Biochemist: The target is TD and POZ domain-containing protein 4 from Caerostris extrusa, possibly just one domain of it, and the design is a 94-residue minibinder.

Target: MWKSDGKTTEDGQIYARTRIAVESRSAVWNIEKFSHLEPYKAITFPINSTKENKQLMNLDLYLTGGQTFEEVLHFKLTARDRTIKMSTIQLSLLDNTGGKTECVKGEVWFNAPEKLHRKLSLMSQLTRNRLMAAKDVYLPNDVLSVQCEVDIFHWSRPERNRGGPLWREGFNTRTTTCKSCR

Starting binder: NSSSEELRERYRKLIASLLNKLEKSDKVESQFHIALHILVTYALFKLGGPSEEQLERLRRAAREIQERFDRMTDEEEKEFMRALKELIKKLVSQ

Predicted complex (target, then binder):
């Protein structure tokens, strides 16, 4: 079981509890007119909160060739909510029978709130040409169906945390070259 | 060999097409992907018939550039793209 459990130490040290909320999303992204997609232009699937119109992440698809010499499915995951600490993602293609084939998976840590537009590139091994060659299986009616499974880990209660020494200092703790390494 | 020369001609045509797309593109992310594809294709053109080891080194280099780009701020991306476009201009003017 998960727990940054709040056991009191014998030294009498103050013990702070870290809270992380998890949201899970599962959806099928149907990309119509796949054979007409323009390379290097994004097609975006927004990942929103279930409760309201809050954007959590964007999932983009590009047909790009820069890393693989051929045009491949290149996915990009972008955090839009500053409370997101980490995300996991798994993308699978659905064939014409509903069978799943894993395409890519990944994990990304969004290290700092000030970098709102952090992103993760997920380059598949699936070329556009291989998909078109198997179009009866993977592109029925020229539609690519992507099963998207995302877990999103948030900082819970991002408002006022009191009691931390750094929070209670009256001075800016930012350093010009602070990369924890001097 | 004639298939090697045909491959080089295909790379030349691809670079010309990608240069046109780069010029017409107005979004930094799209420009980056096009520019990276130009650089990889140019490397393949220079190598002619790369070994599997050379291909893997090229894939790794392209992946590292992508990962670095993914960590950039919006301002860093713009500066990087300006420098990358200048590099491409020099390469293709040879």
């Amino acid at each position: 079981m998960w727990k940054s459990d709040g056991k009191t130490t014998e030294d009498g040290q103050i013990y702070a509890r870290t809270r992380i909320a998890v949201e899970s999303r599962s959806a099928v992204w149907n990309i119509e007119k796949f054979s007409h997609l323009e390379p290097y232009k994004a097609i975006t699937f927004p990942i929103n909160s279930t409760k309201e119109n809050k954007q959590l992440m964007n999932l983009d698809l590009y047909l790009t060739g820069g890393q693989t010499f051929e045009e491949v499915l290149h996915f990009k995951l972008t955090a839009r909510d500053r409370t997101i600490k980490m995300s996991t993602i798994q993308l699978s293609l659905l064939d014409n029978t509903g069978g799943k084939t894993e395409c890519v998976k990944g994990e990304v840590w969004f290290n700092a709130p000030e970098k709102l537009h952090r992103k993760l590139s997920l380059m598949s091994q699936l070329t556009r040409n291989r998909l078109m060659a198997a179009k009866d299986v993977y592109l029925p009616n020229d539609v690519l169906s992507v099963q998207c499974e995302v877990d999103i880990f948030h900082w819970s209660r991002p408002e006022r945390n009191r009691g931390g020494p750094l929070w209670r200092e009256g001075f800016n703790t930012r350093t010009t070259t602070c990369k924890s390494c001097r | 060999n004639s298939s090697s020369e045909e491959l080089r001609e295909r790379y030349r045509k691809l670079i010309a097409s990608l240069l046109n797309k780069l010029e017409k593109s107005d979004k930094v992310e799209s420009q980056f992907h096009i520019a990276l594809h130009i650089l990889v294709t140019y490397a393949l053109f220079k190598l002619g018939g790369p070994s599997e080891e050379q291909l893997e080194r090229l894939r790794r280099a392209a992946r590292e550039i992508q990962e670095r780009f993914d960590r950039m701020t919006d301002e860093e991306e713009k500066e990087f793209m300006r420098a990358l476009k200048e590099l491409i201009k020099k390469l293709v003017s040879q």

What does the site look like?

Structural biologist: The target's strands supply Y62, T64, H74, K76 and K119 to S121, and its loops supply Y40, G65 to Q67, F69 and R118. The binder meets them mainly with helices 2 and 3. Every structure and outcome here is computed, and none is measured.

Biochemist: How does the binder fare with Y11I and V40T together?

Structural biologist: That mutant is superior by the score and becomes the reference. In helix 2, V40 rests against target F69. Threonine, similar in shape, keeps that contact, while adding packing and a backbone hydrogen bond with target G66. Position 11, in helix 1, has no lasting contact either way. The new bond is a plausible cause, but the edits are not tested apart.

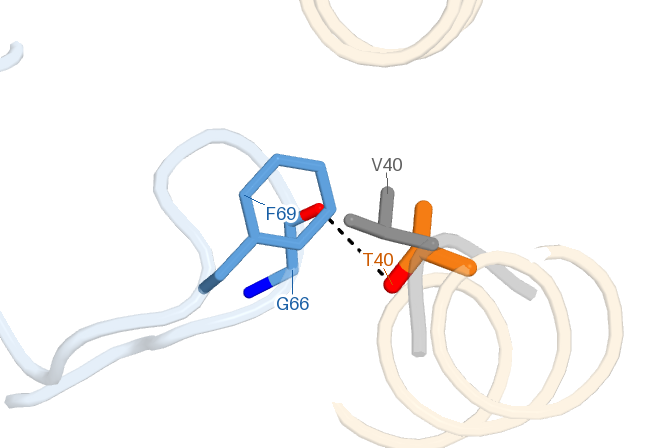
V40T beside target G66 and F69, with the old side chain gray, the new one orange and target residues blue. Throughout, dashed lines are the polar contacts of just the one model drawn; some don't hold up in repeat predictions, and the text doesn't count them.

Biochemist: What about Q66D, in helix 3?

Structural biologist: By the score it is far inferior. The binder's Q66 hydrogen bonds to target Q67 and S121, whereas aspartate leaves no reliable binding pose. Being shorter and unable to donate a side-chain hydrogen bond, it probably cannot bridge those partners.

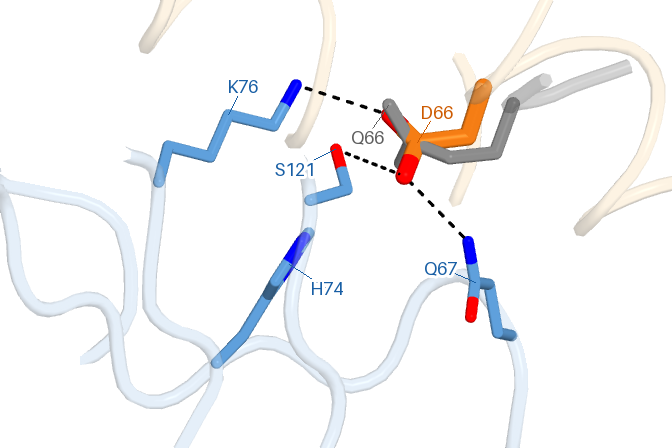
Q66D with target Q67, H74, K76 and S121.

Biochemist: And R60K with A62K, in the same helix?

Structural biologist: The pair is far inferior by the score. Position 60 stays clear of the target. Binder A62 sits against target Q67, while lysine instead bonds to the backbone of target G65. Despite some new contacts elsewhere, binder T40 and H37 lose their bond and packing, respectively, with target G66, and binder L58 leaves target F69. The long lysine may disturb the fit, though neither edit is isolated.

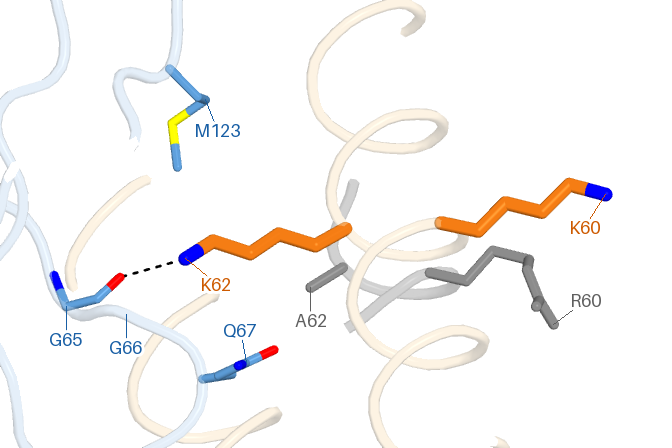
A62K and R60K with target G65, G66, Q67 and M123.

Biochemist: What does H33L do in helix 2?

Structural biologist: It gives a mutant far superior by the score, our new reference. Both side chains lie against target Y40, Y62 and T64, and the binder's own F69 now reaches target K119. Histidine makes no hydrogen bond to the target here, so nonpolar leucine probably suits these aromatic neighbours better.

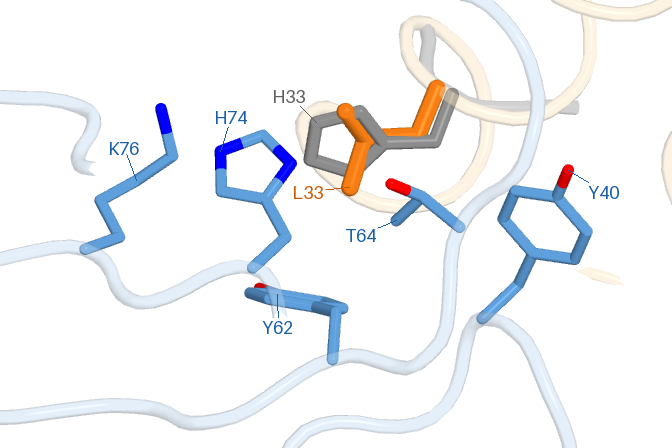
H33L among target Y40, Y62, T64, H74 and K76.

Biochemist: Suppose we combine R71K and E77F.

Structural biologist: The result is inferior by the score. Position 71, in helix 3, only grazes the target, at R118 before and K115 after. In helix 4, binder E77 forms a salt bridge with target K119, and phenylalanine offers no lasting contact in its place. Losing that charge pair is the likelier cause, but the edits come together.

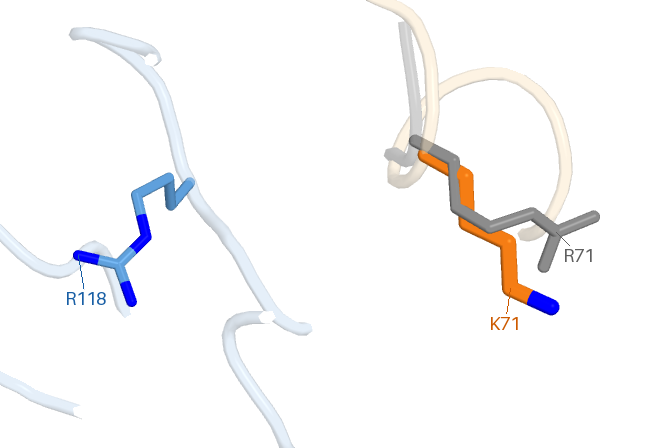
R71K near target R118.

Biochemist: How about T41V, in helix 2?

Structural biologist: The score rates it inferior. Neither side chain makes lasting contact with the target. Binder R59 loses its packing on target F69, but the contacts don't show why.

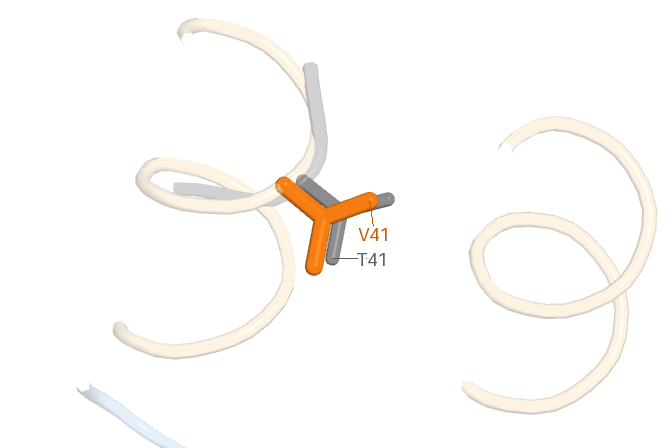
T41V, with no target residue close enough to draw.

Biochemist: And A83K, in helix 4?

Structural biologist: It is about level by the score, so the reference stands. Neither residue engages the target, which may be why the added charge matters little.

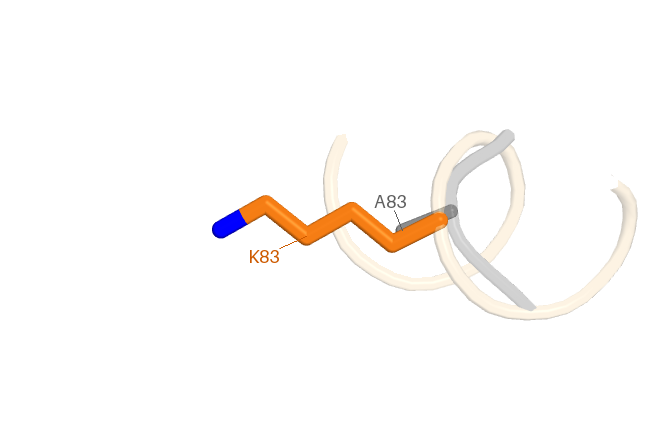
A83K, with no target residue near enough to show.

Biochemist: What happens with H37F, in helix 2?

Structural biologist: This mutant comes out far inferior by the score. Binder H37 hydrogen bonds to target Y40 and lies against Y40, G65 and G66. Phenylalanine keeps the packing and adds target F69, but cannot make that bond, and binder Q66 loses its bond to target Q67. Unlike position 33, this histidine seems to be needed for its polar ring.

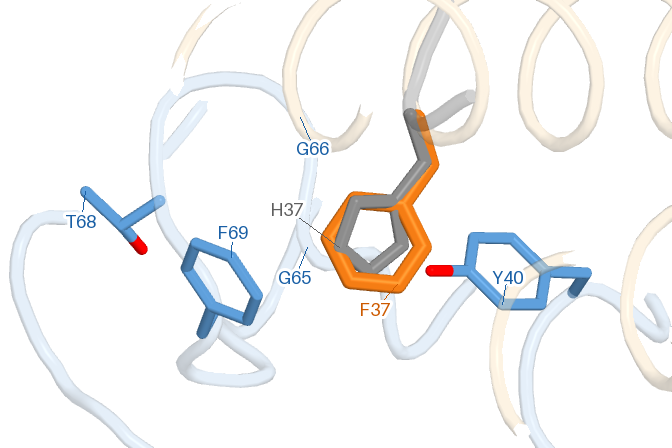
H37F with target Y40, G65, G66, T68 and F69.

Biochemist: What of its neighbour, with L36M?

Structural biologist: By the score, that is inferior. Leucine brushes target G66 and Q67, and methionine only G66. Such faint contacts explain little, though a more flexible side chain may be a cost.

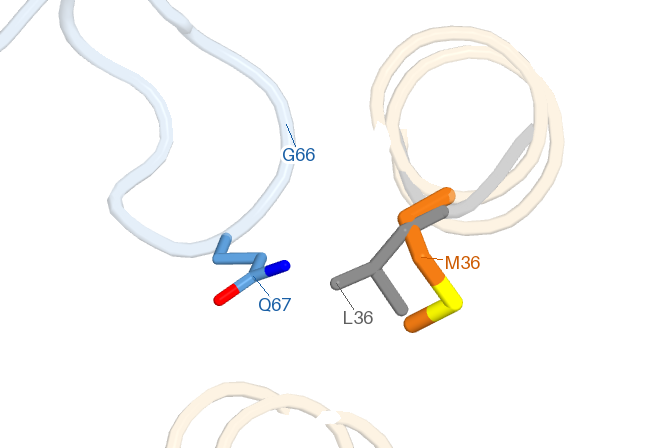
L36M beside target G66 and Q67.

Biochemist: How does Q66Y fare?

Structural biologist: Far inferior, by the score. Tyrosine leans on target Q67, H74 and M123 but gives up glutamine's bonds to Q67 and S121. Binder D70 gains target L120, while binder R59 loses target F69. Together with the aspartate result, this suggests the position needs glutamine's reach and amide group.

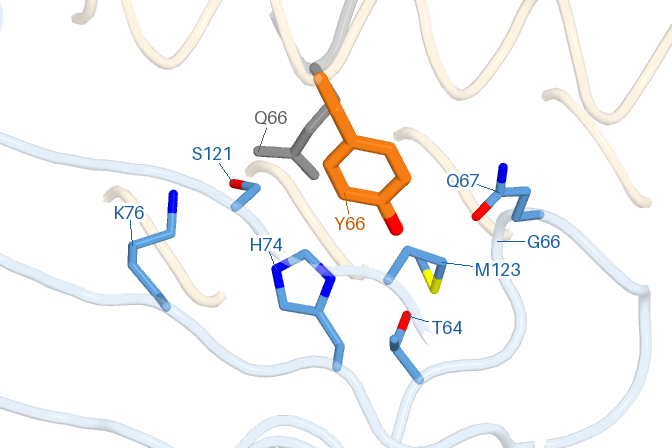
Q66Y with target T64, G66, Q67, H74, K76, S121 and M123.

Biochemist: And D70Y, further along helix 3?

Structural biologist: The mutant is inferior by the score. Binder D70 forms a salt bridge with target K76, touches K119, and hydrogen bonds to both the backbone and side chain of S121. Tyrosine trades this for packing on target H74, K76, K119 and S121. Other contacts shift both ways, including the loss of binder E29's salt bridge to K119. Packing apparently does not repay the lost polar bonds.

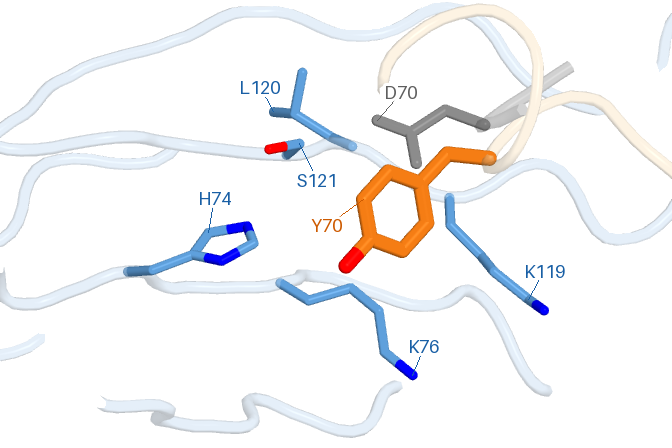
D70Y with target H74, K76, K119, L120 and S121.

Biochemist: What does D70A give?

Structural biologist: A design far inferior by the score, with no dependable pose. Alanine offers neither aspartate's side-chain bonds nor tyrosine's broad surface, which may explain the steeper fall.

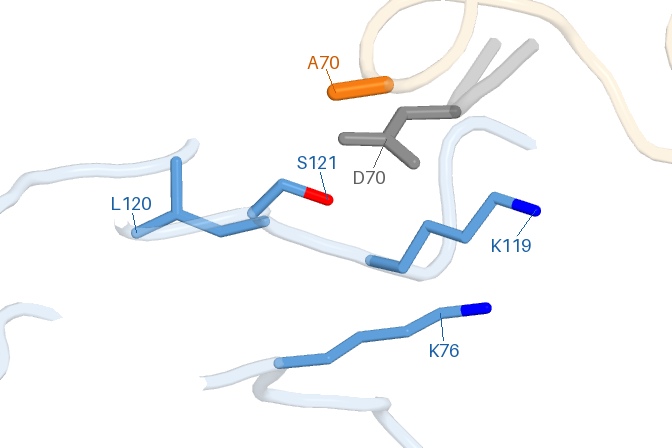
D70A near target K76, K119, L120 and S121.

Biochemist: What about E29Y, in helix 2?

Structural biologist: It is superior by the score and is carried forward as the reference. Binder E29 lies against target Y62 and K76, with salt bridges to K76 and K119. Tyrosine loses the bridges but packs against all three and hydrogen bonds to target H74 and S121. Binder L55 gains target F69, and binder F69 adds a backbone bond to K119, though binder L33 loses target T64. The ring probably suits the lysines' nonpolar stems while placing its hydroxyl near polar partners.

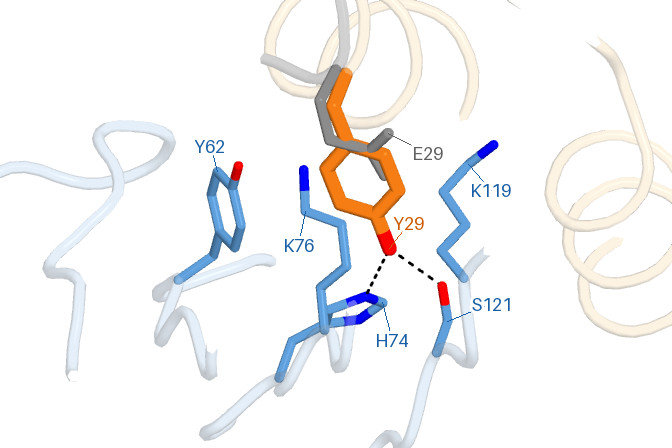
E29Y among target Y62, H74, K76, K119 and S121.

Biochemist: And R59K, in helix 3?

Structural biologist: The score is essentially unchanged, and the reference keeps arginine. Both residues rest on target F69, presumably because either long stem can cover the ring.

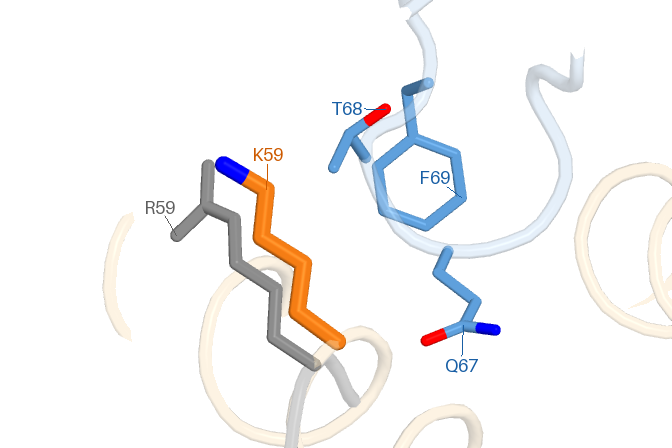
R59K with target Q67, T68 and F69.

Biochemist: How does Y29H compare?

Structural biologist: It is far inferior by the score. Histidine still touches target Y62 and K76, and bonds to K76, but loses the K119 packing and the bonds to H74 and S121. Binder F69's backbone bond to K119 also goes. Like glutamate, histidine seems unable to match tyrosine's reach.

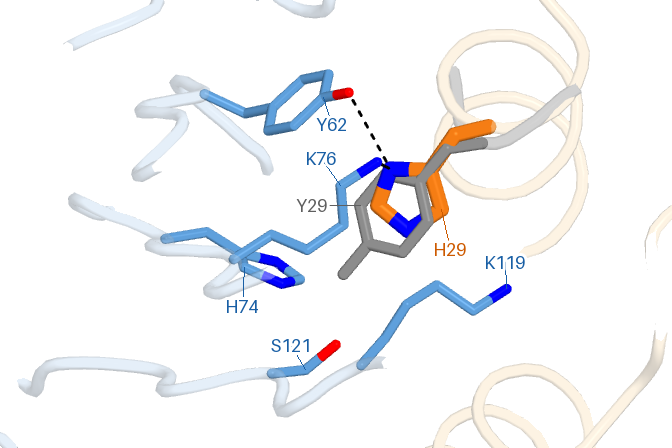
Y29H with target Y62, H74, K76, K119 and S121.

Biochemist: Which design is best overall?

Structural biologist: The one carrying Y11I, E29Y, H33L and V40T. It is far superior to the start by the score, and its interface is predicted with confidence, though real binding is unknown.

Final binder: NSSSEELRERIRKLIASLLNKLEKSDKVYSQFLIALHILTTYALFKLGGPSEEQLERLRRAAREIQERFDRMTDEEEKEFMRALKELIKKLVSQ

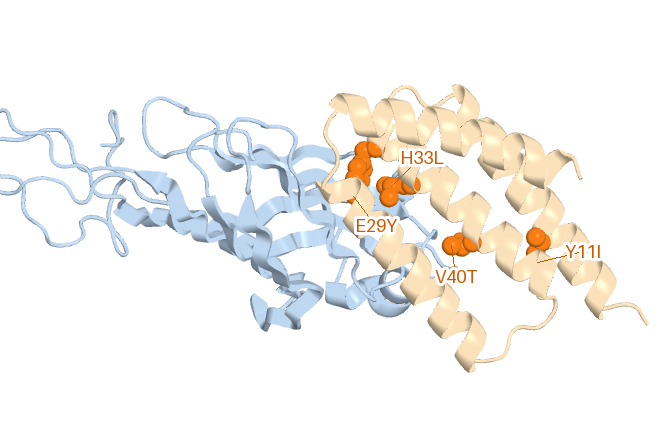
The final complex, with the target pale blue, the binder pale orange and the changed side chains as orange spheres.

Biochemist: So what does this target want from a binder?

Structural biologist: On binder helix 2, the predictions favor tyrosine at 29, reaching target H74 and S121, nonpolar leucine at 33 against target Y40 and Y62, and histidine at 37 bonding to target Y40. Threonine at 40 fits target G66, though its benefit is seen only alongside Y11I.

On helix 3, they favor glutamine at 66 and aspartate at 70, both bonding to target S121. Binder L55, L58 and a long side chain at 59 cover target F69. More tentatively, position 62 should stay small and 77 acidic, facing target K119.

They disfavor histidine at 29, methionine at 36, valine at 41 and, above all, giving up the polar bonds at 37, 66 or 70, even for an aromatic ring that touches more of the target.